# Exploring a minibinder interface with a Clostridium DUF4280 protein

The target is a DUF4280 domain-containing protein from Clostridium.

Target sequence: MAMTYVVDGAKIKCSKAIGESTLKKSDEWNLELHDKKMLTVADNKPDENVVPFKMCTSSKNPKVKESGNNQAPCKPVILKKWAKGKTDVYLKGELALNSECILSCMYGGIIKIIDDGQSE

Starting minibinder: QSKVKELKERVRIVLKAAKKKGFKDAEENAESLLISVEKNPKDIELHIHLFRKLRKKFLKALAQ

The two are predicted to dock like this:
């Protein structure tokens, strides 16, 4: 996939989750591409930016272990910014998020961007 | 020639005005845009587009 900038509504997939999810940004003061707010590497907050996936299947997730059926609702634990895919484009002091960036969840999931959100 | 130089000058005008008015969001975006133009000059059309959005938001904030 060619490197592109990521905007509000982007689609994501997690290596430890069932189904797809999305990225979102609701802050008022954001610069836009195609009338959608551009995301940055700092937009890594569960619920606020990263819509939880349907179910987590990671054995490192205690709720998965407790479930009895090897899955539990996704509640990501994210401590680091998005990594990889450096563009040298900055928004309010943070690097713009690009389609090659990845995000790590503490339960061992790797979150990747599968659609940059620009196509609408 | 110097779309980069012209853009940087225009961004600096917005930055100075945003600092005087205390519009922190505009200030932070203008500072970041200057860094972006310096570090990624090849994508000048993106930077021009982003500057137009920044200026529009700043002028809207001044009107309120």
């Amino acid at each position: 996939m060619a490197m592109t900038y990521v905007v509000d509504g982007a689609k994501i997939k997690c290596s430890k989750a069932i189904g797809e999810s999305t990225l979102k940004k609701s802050d008022e003061w954001n610069l836009e591409l195609h009338d959608k707010k551009m995301l940055t590497v700092a937009d890594n907050k569960p619920d606020e930016n990263v819509v939880p996936f349907k179910m987590c299947t990671s054995s490192k997730n205690p709720k998965v272990k407790e479930s009895g059926n090897n899955q539990a609702p996704c509640k990501p634990v994210i401590l680091k910014k998005w990594a990889k895919g450096k563009t040298d484009v900055y928004l309010k002091g943070e690097l713009a998020l690009n389609s090659e960036c990845i995000l790590s969840c503490m339960y061992g999931g790797i979150i990747k961007i599968i659609d940059d959100g620009q196509s609408e | 020639q110097s779309k980069v130089k012209e853009l940087k000058e225009r961004v600096r005008i917005v930055l100075k005005a945003a600092k005087k008015k205390g519009f922190k969001d505009a200030e932070e975006n203008a500072e970041s845009l200057l860094i972006s133009v310096e570090k990624n000059p090849k994508d000048i059309e993106l930077h021009i587009h982003l500057f137009r959005k920044l200026r529009k938001k700043f002028l809207k904030a001044l009107a309120q």

All structures here are computed rather than measured, as is every judgment of whether a substitution helps, hurts or maintains binding.

## The end of helix 2 and the face of helix 3

The first trial changes the binder's K to D at position 39, and the predicted interaction is greatly weakened. In the starting design, our baseline, K39 rests against the target's D88 and Y90. The variant has no reliable placement, but a short acid beside D88 may well be repelled.

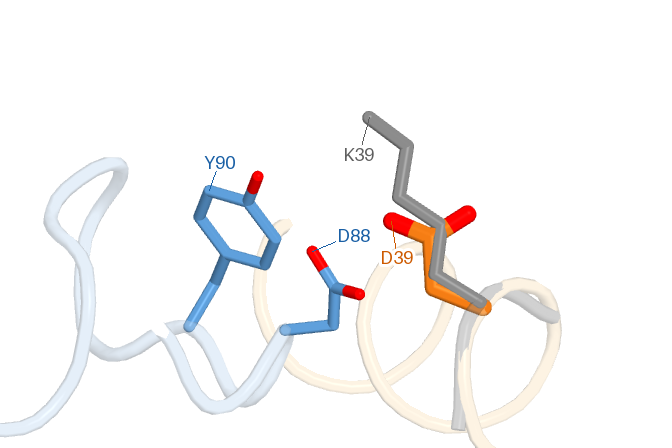
K to D at position 39, overlaid on the baseline pose near target D88 and Y90, with the old side chain gray, the new one orange and target residues blue. Throughout, dashed lines are the polar contacts of just the one model drawn; the text goes by what most predictions agree on, which may be fewer bonds.

With H to F at position 49, the complex is predicted to hold together far less tightly. H49 hydrogen-bonds to the backbone of target E32, which a phenyl ring cannot do. That is a plausible cause, though the variant's position is uncertain.

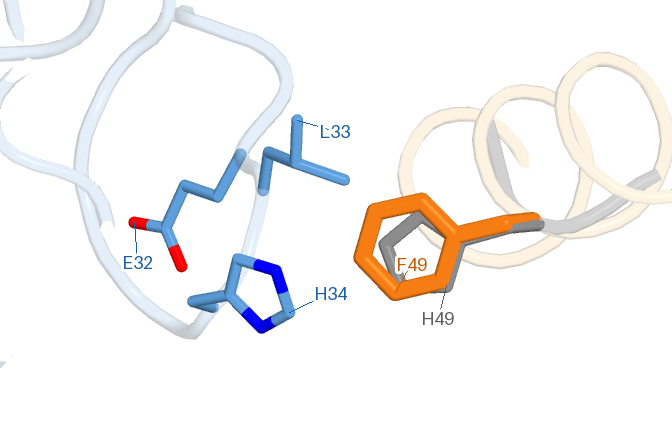
H to F at position 49, overlaid on the baseline pose near target E32, L33 and H34.

L to N at position 46 is computed to be strongly destabilizing for binding. L46 sits against the target's Y5 and V89, a greasy patch that probably suits a polar amide poorly. No convincing docked arrangement emerges.

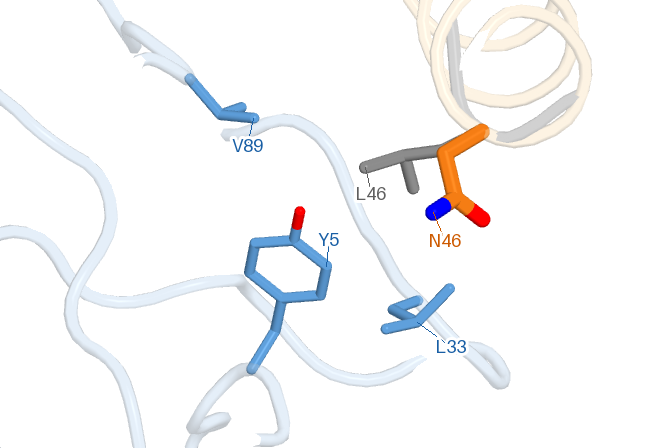
L to N at position 46, overlaid on the baseline pose near target Y5, L33 and V89.

For K to I at position 57, the predicted result is a large loss. K57 lies against target W29 and hydrogen-bonds to the backbone of target E28. Isoleucine is branched close to the main chain and may fit awkwardly, but its contacts cannot be read with confidence.

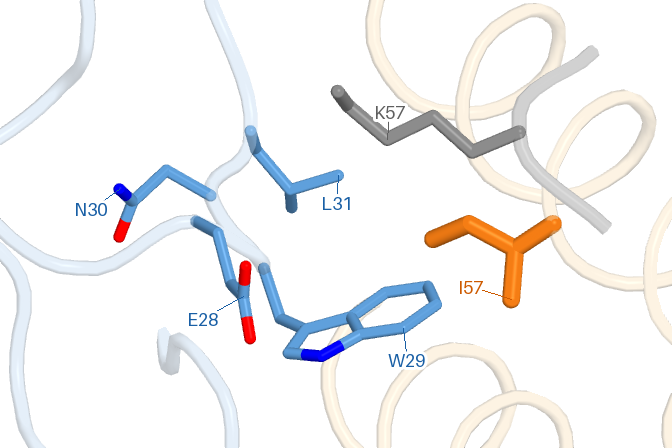
K to I at position 57, with target E28, W29, N30 and L31.

L to F at position 50 sharply weakens the modelled interaction. L50 touches the target's L31 and M38. The variant's placement is unreliable, and since both side chains are hydrophobic, size or shape is the likelier problem.

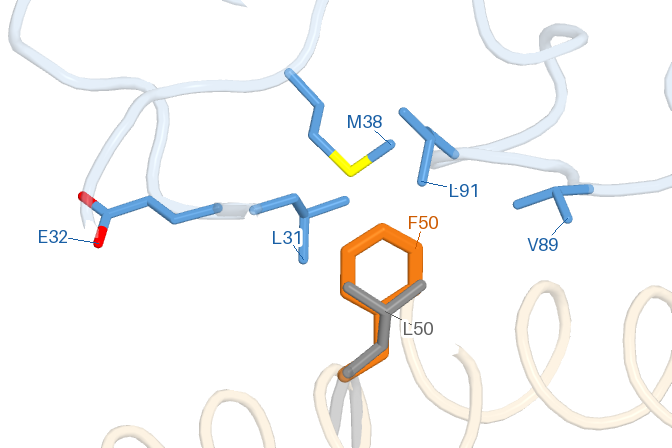
L to F at position 50, with target L31, E32, M38, V89 and L91.

The variant with L to V at position 54 is expected to bind much less tightly. L54 leans on target W29, and the shorter valine may not reach that ring, besides being a poorer helix former. There is no trustworthy pose to check this against.

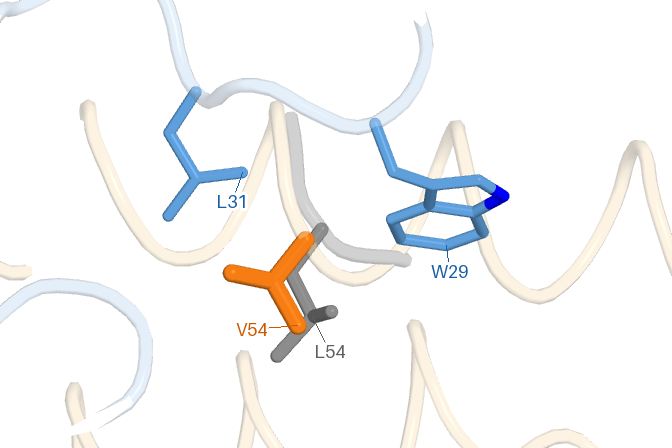
L to V at position 54, overlaid on the baseline pose near target W29 and L31.

K to T at position 53 comes out neutral for predicted binding. The salt bridge from K53 to target D35 disappears, and threonine touches target E32 instead. Binder H49 gains contact with target L33, and binder K57 with target N30 and E32. Either these compensate or the bridge is worth little. The baseline stays.

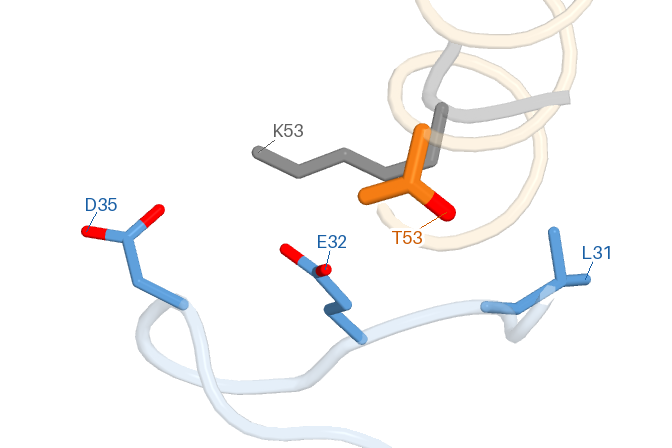
K to T at position 53, with target L31, E32 and D35.

## Across the paired helices

S to A at position 32 brings a large loss in predicted binding. S32 nestles against the target's Y90 and L91 and hydrogen-bonds to the backbone at K92 and G93. Alanine lacks the hydroxyl, and the binder adopts a different pose, with A32 against target M3 and Y5. Those hydrogen bonds seem to help fix the binder's position.

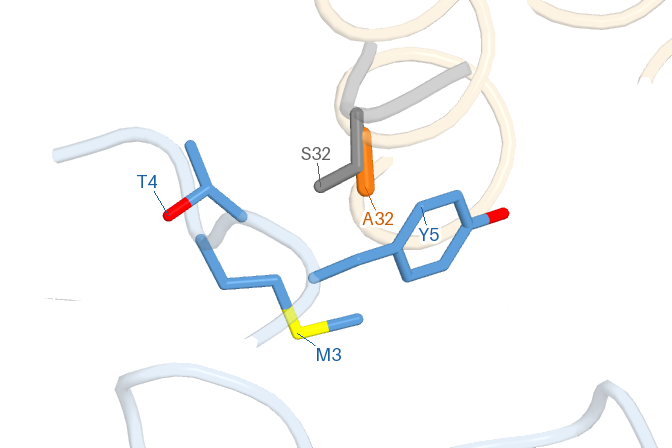
S to A at position 32, with the old binder overlaid on the new pose near target M3, T4 and Y5.

With L to I at position 46, the predicted interaction is weakened. Isoleucine keeps target Y5 but trades V89 for L33. Binder N29 and K57 gain contacts, while binder D43 loses its hydrogen bond to target Y5 and binder L50 leaves target M38. Apparently the site reads shape as well as hydrophobicity.

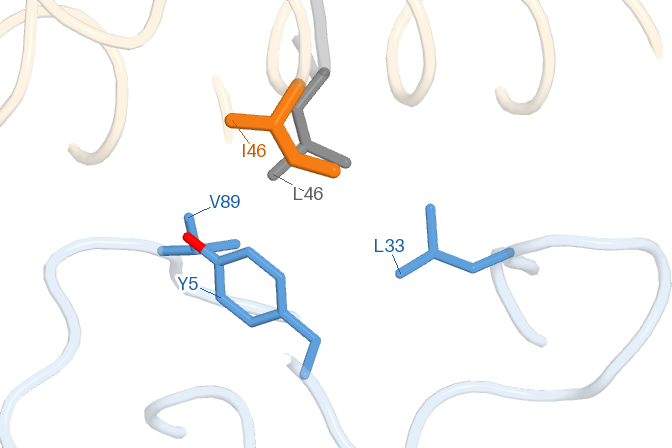
L to I at position 46, with target Y5, L33 and V89.

E to M at position 28 gives a complex expected to be far less tight. Binder E28 lies along target K92, whereas methionine meets target M3 in a shifted pose. The binder's D43, L46 and L50 lose their links to target Y5, V89 and M38, respectively. A negative charge near K92 may help keep the helix in register.

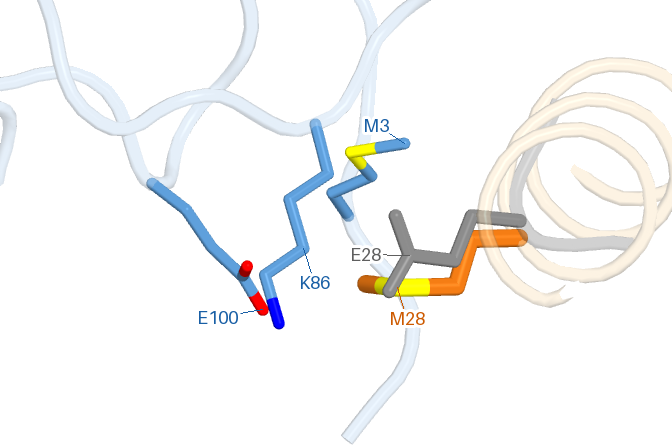
E to M at position 28, with the old binder overlaid on the new pose near target M3, K86 and E100.

K to E at position 53 is computed to stabilize binding. Glutamate gives up the bridge to target D35 and touches target L31, despite the like charge of target E32 nearby. Binder L50 loses target M38, but binder D25 adds contact with target K92, and binder N29 and K57 gain hydrogen bonds to the target backbone at K92 and N30. Local charge does not explain the gain, which may come from better seating overall. This becomes the baseline.

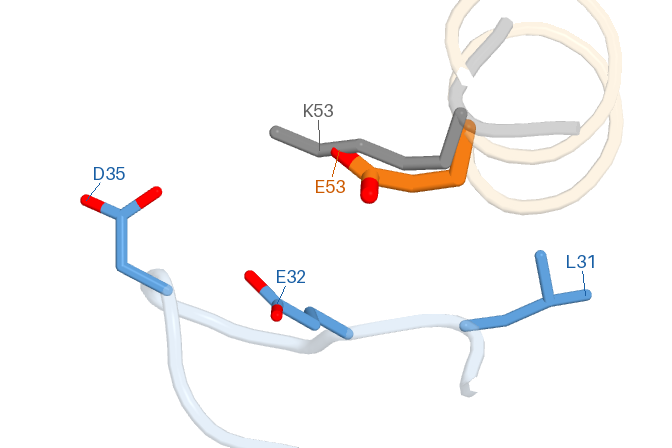
K to E at position 53, with target L31, E32 and D35.

For S to Q at position 36, the prediction is a steep loss against the new baseline. S36 sits near target V89 and hydrogen-bonds to the backbone of target Y90. Glutamine is probably too long for so close an approach, though the variant cannot be placed with confidence.

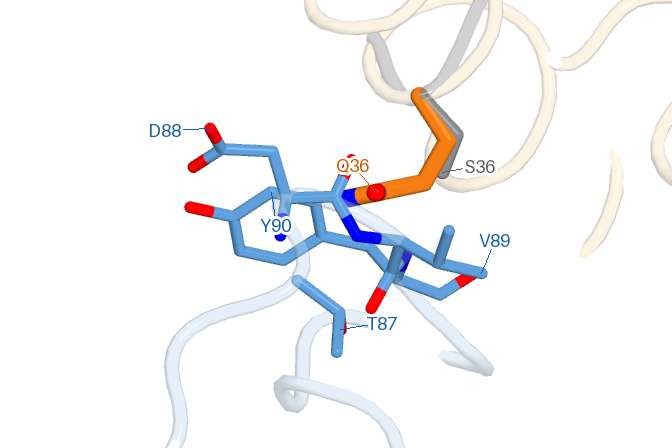
S to Q at position 36, overlaid on the baseline pose near target T87, D88, V89 and Y90.

## Around the target's Y5 and K92

D to E at position 43 strengthens the predicted interaction. In this binder loop, D43 hydrogen-bonds to target Y5. Glutamate keeps that bond and also rests against the tyrosine, so its extra methylene probably adds useful contact. The substitution joins E53 in the baseline.

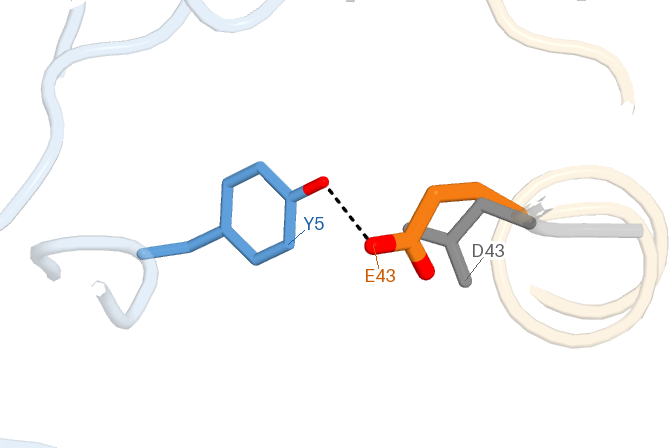
D to E at position 43, with target Y5.

The variant with D to N at position 25 is predicted to bind about as tightly as the baseline. Asparagine still touches target W29 and replaces the salt bridge to target K92 with a hydrogen bond. A neutral polar partner seems sufficient, and D25 is kept.

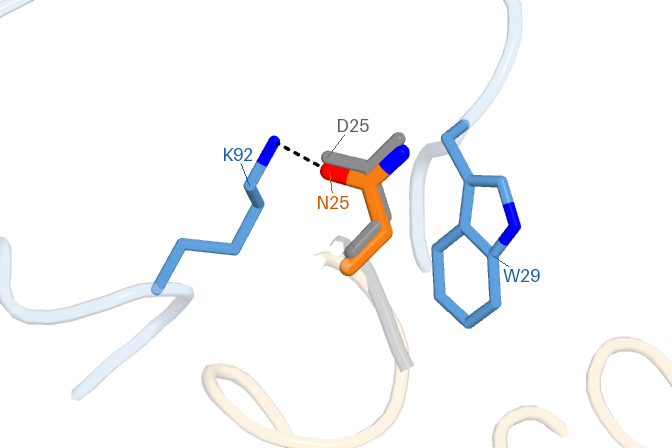
D to N at position 25, with target W29 and K92.

E to D at position 28 is computed to be neutral. The shorter acid still contacts target K92, although binder K57 slips off target L31. Taken with the methionine result, this suggests that charge or polarity matters more here than length. The baseline keeps E28.

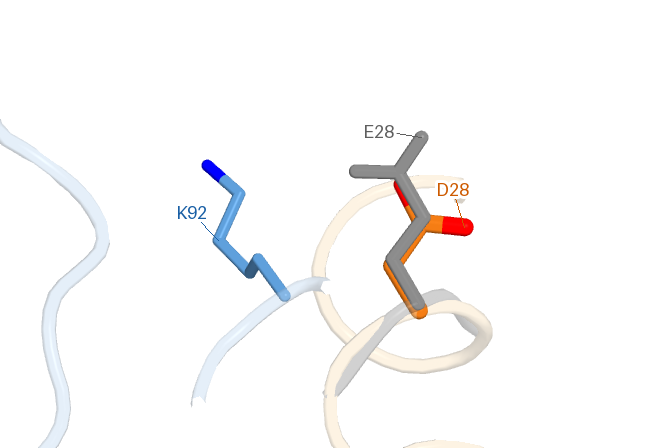
E to D at position 28, with target K92.

L to F at position 46 produces a loss in predicted binding. The ring retains target Y5 and V89 and also reaches L33 and M38. However, binder N40 loses its hydrogen bond to the backbone of target T87, and binder E43 no longer lies against Y5. The added bulk may nudge the binder's loop out of place.

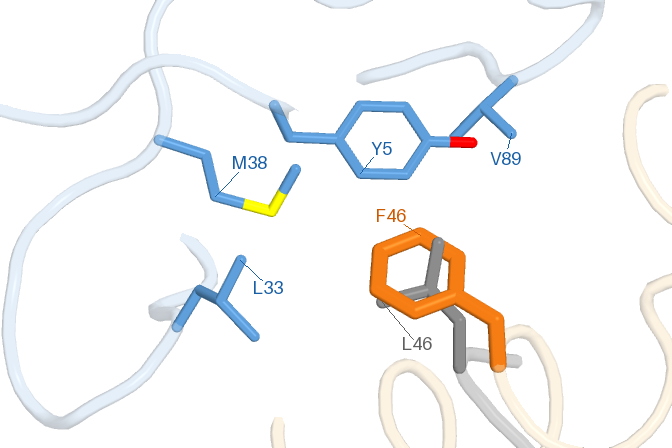
L to F at position 46, with target Y5, L33, M38 and V89.

## The target's W29 and Y90 loops

With N to E at position 29, the modelled interaction is strengthened. Binder N29 touches target L31 and K92 and hydrogen-bonds to the K92 backbone. Glutamate keeps all this, reaches target L91, and both touches and hydrogen-bonds to target W29. Meanwhile, binder E28 forms a salt bridge with K92, and binder E53 gains contact with target E32, including a backbone hydrogen bond. The longer side chain appears to tie both target loops to the binder, and it enters the baseline.

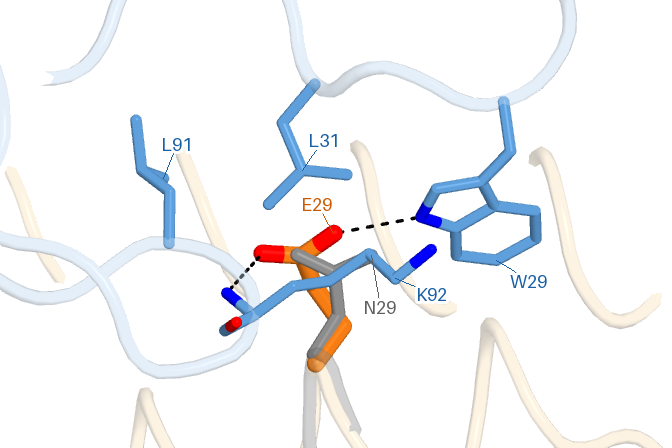
N to E at position 29, with target W29, L31, L91 and K92.

After K to A at position 57, the complex is expected to be about as tight as before. K57 now spans target W29, N30 and L31 and hydrogen-bonds to the N30 backbone, while alanine touches only W29. Binder E28 also loses its salt bridge, and binder E43 its snug contact with target Y5. Lysine thus looks dispensable, so isoleucine's result may reflect its branched shape or the earlier baseline. K57 stays.

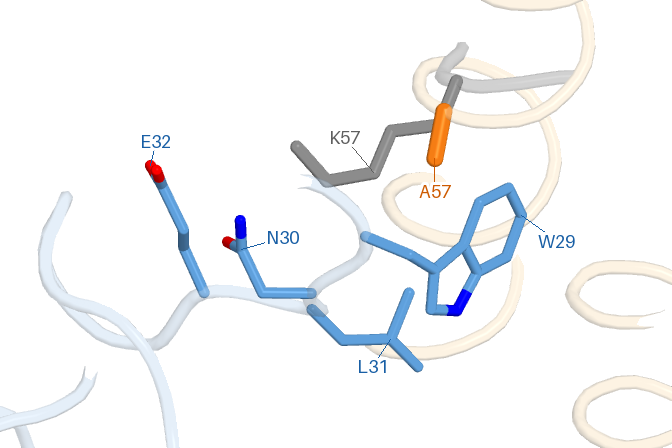
K to A at position 57, with target W29, N30, L31 and E32.

For I to L at position 35, the predicted result is parity. Both side chains rest on target Y90, which seems to accept either shape. The baseline is unchanged.

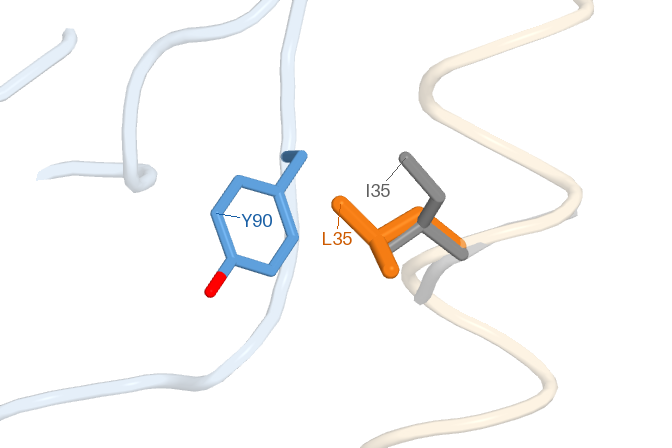
I to L at position 35, with target Y90.

## The whole interface

The best design carries K to E at position 53, D to E at position 43 and N to E at position 29. It is predicted to bind far better than the start, with a confidently modelled interface.

Final sequence: QSKVKELKERVRIVLKAAKKKGFKDAEEEAESLLISVEKNPKEIELHIHLFRELRKKFLKALAQ

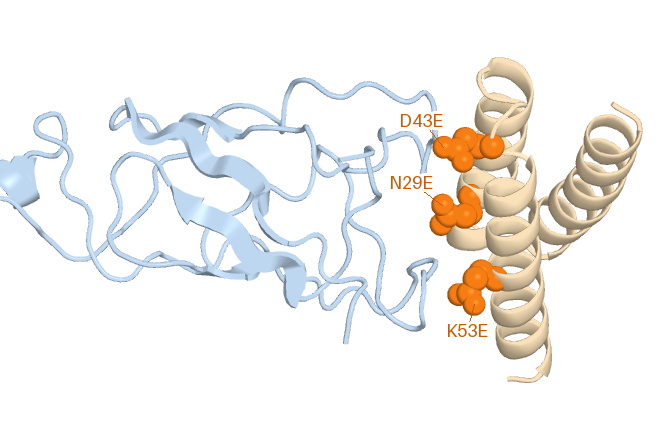
The final complex, with the target pale blue, the binder pale orange and the side chains that differ from the start as orange spheres.

Against this target's loops, the predictions favor side chains that hydrogen-bond to exposed backbone: serines at binder positions 32 and 36 along target Y90 to G93, and histidine at 49 beside target E32. They also favor leucines at binder positions 46, 50 and 54, covering target Y5, V89, L31 and W29. Every replacement tried at these positions lowers predicted binding, even those that stay hydrophobic.

Glutamate is favored at binder position 29, between target W29 and K92, at 43, against target Y5, and, for less obvious reasons, at 53. Either acid serves at 28, and there is some freedom at 25, 35 and 57. Acid is not welcome everywhere, though: the predictions argue against aspartate at 39 beside target D88, as well as methionine at 28, isoleucine at 57 and extra bulk at 36, 46 or 50.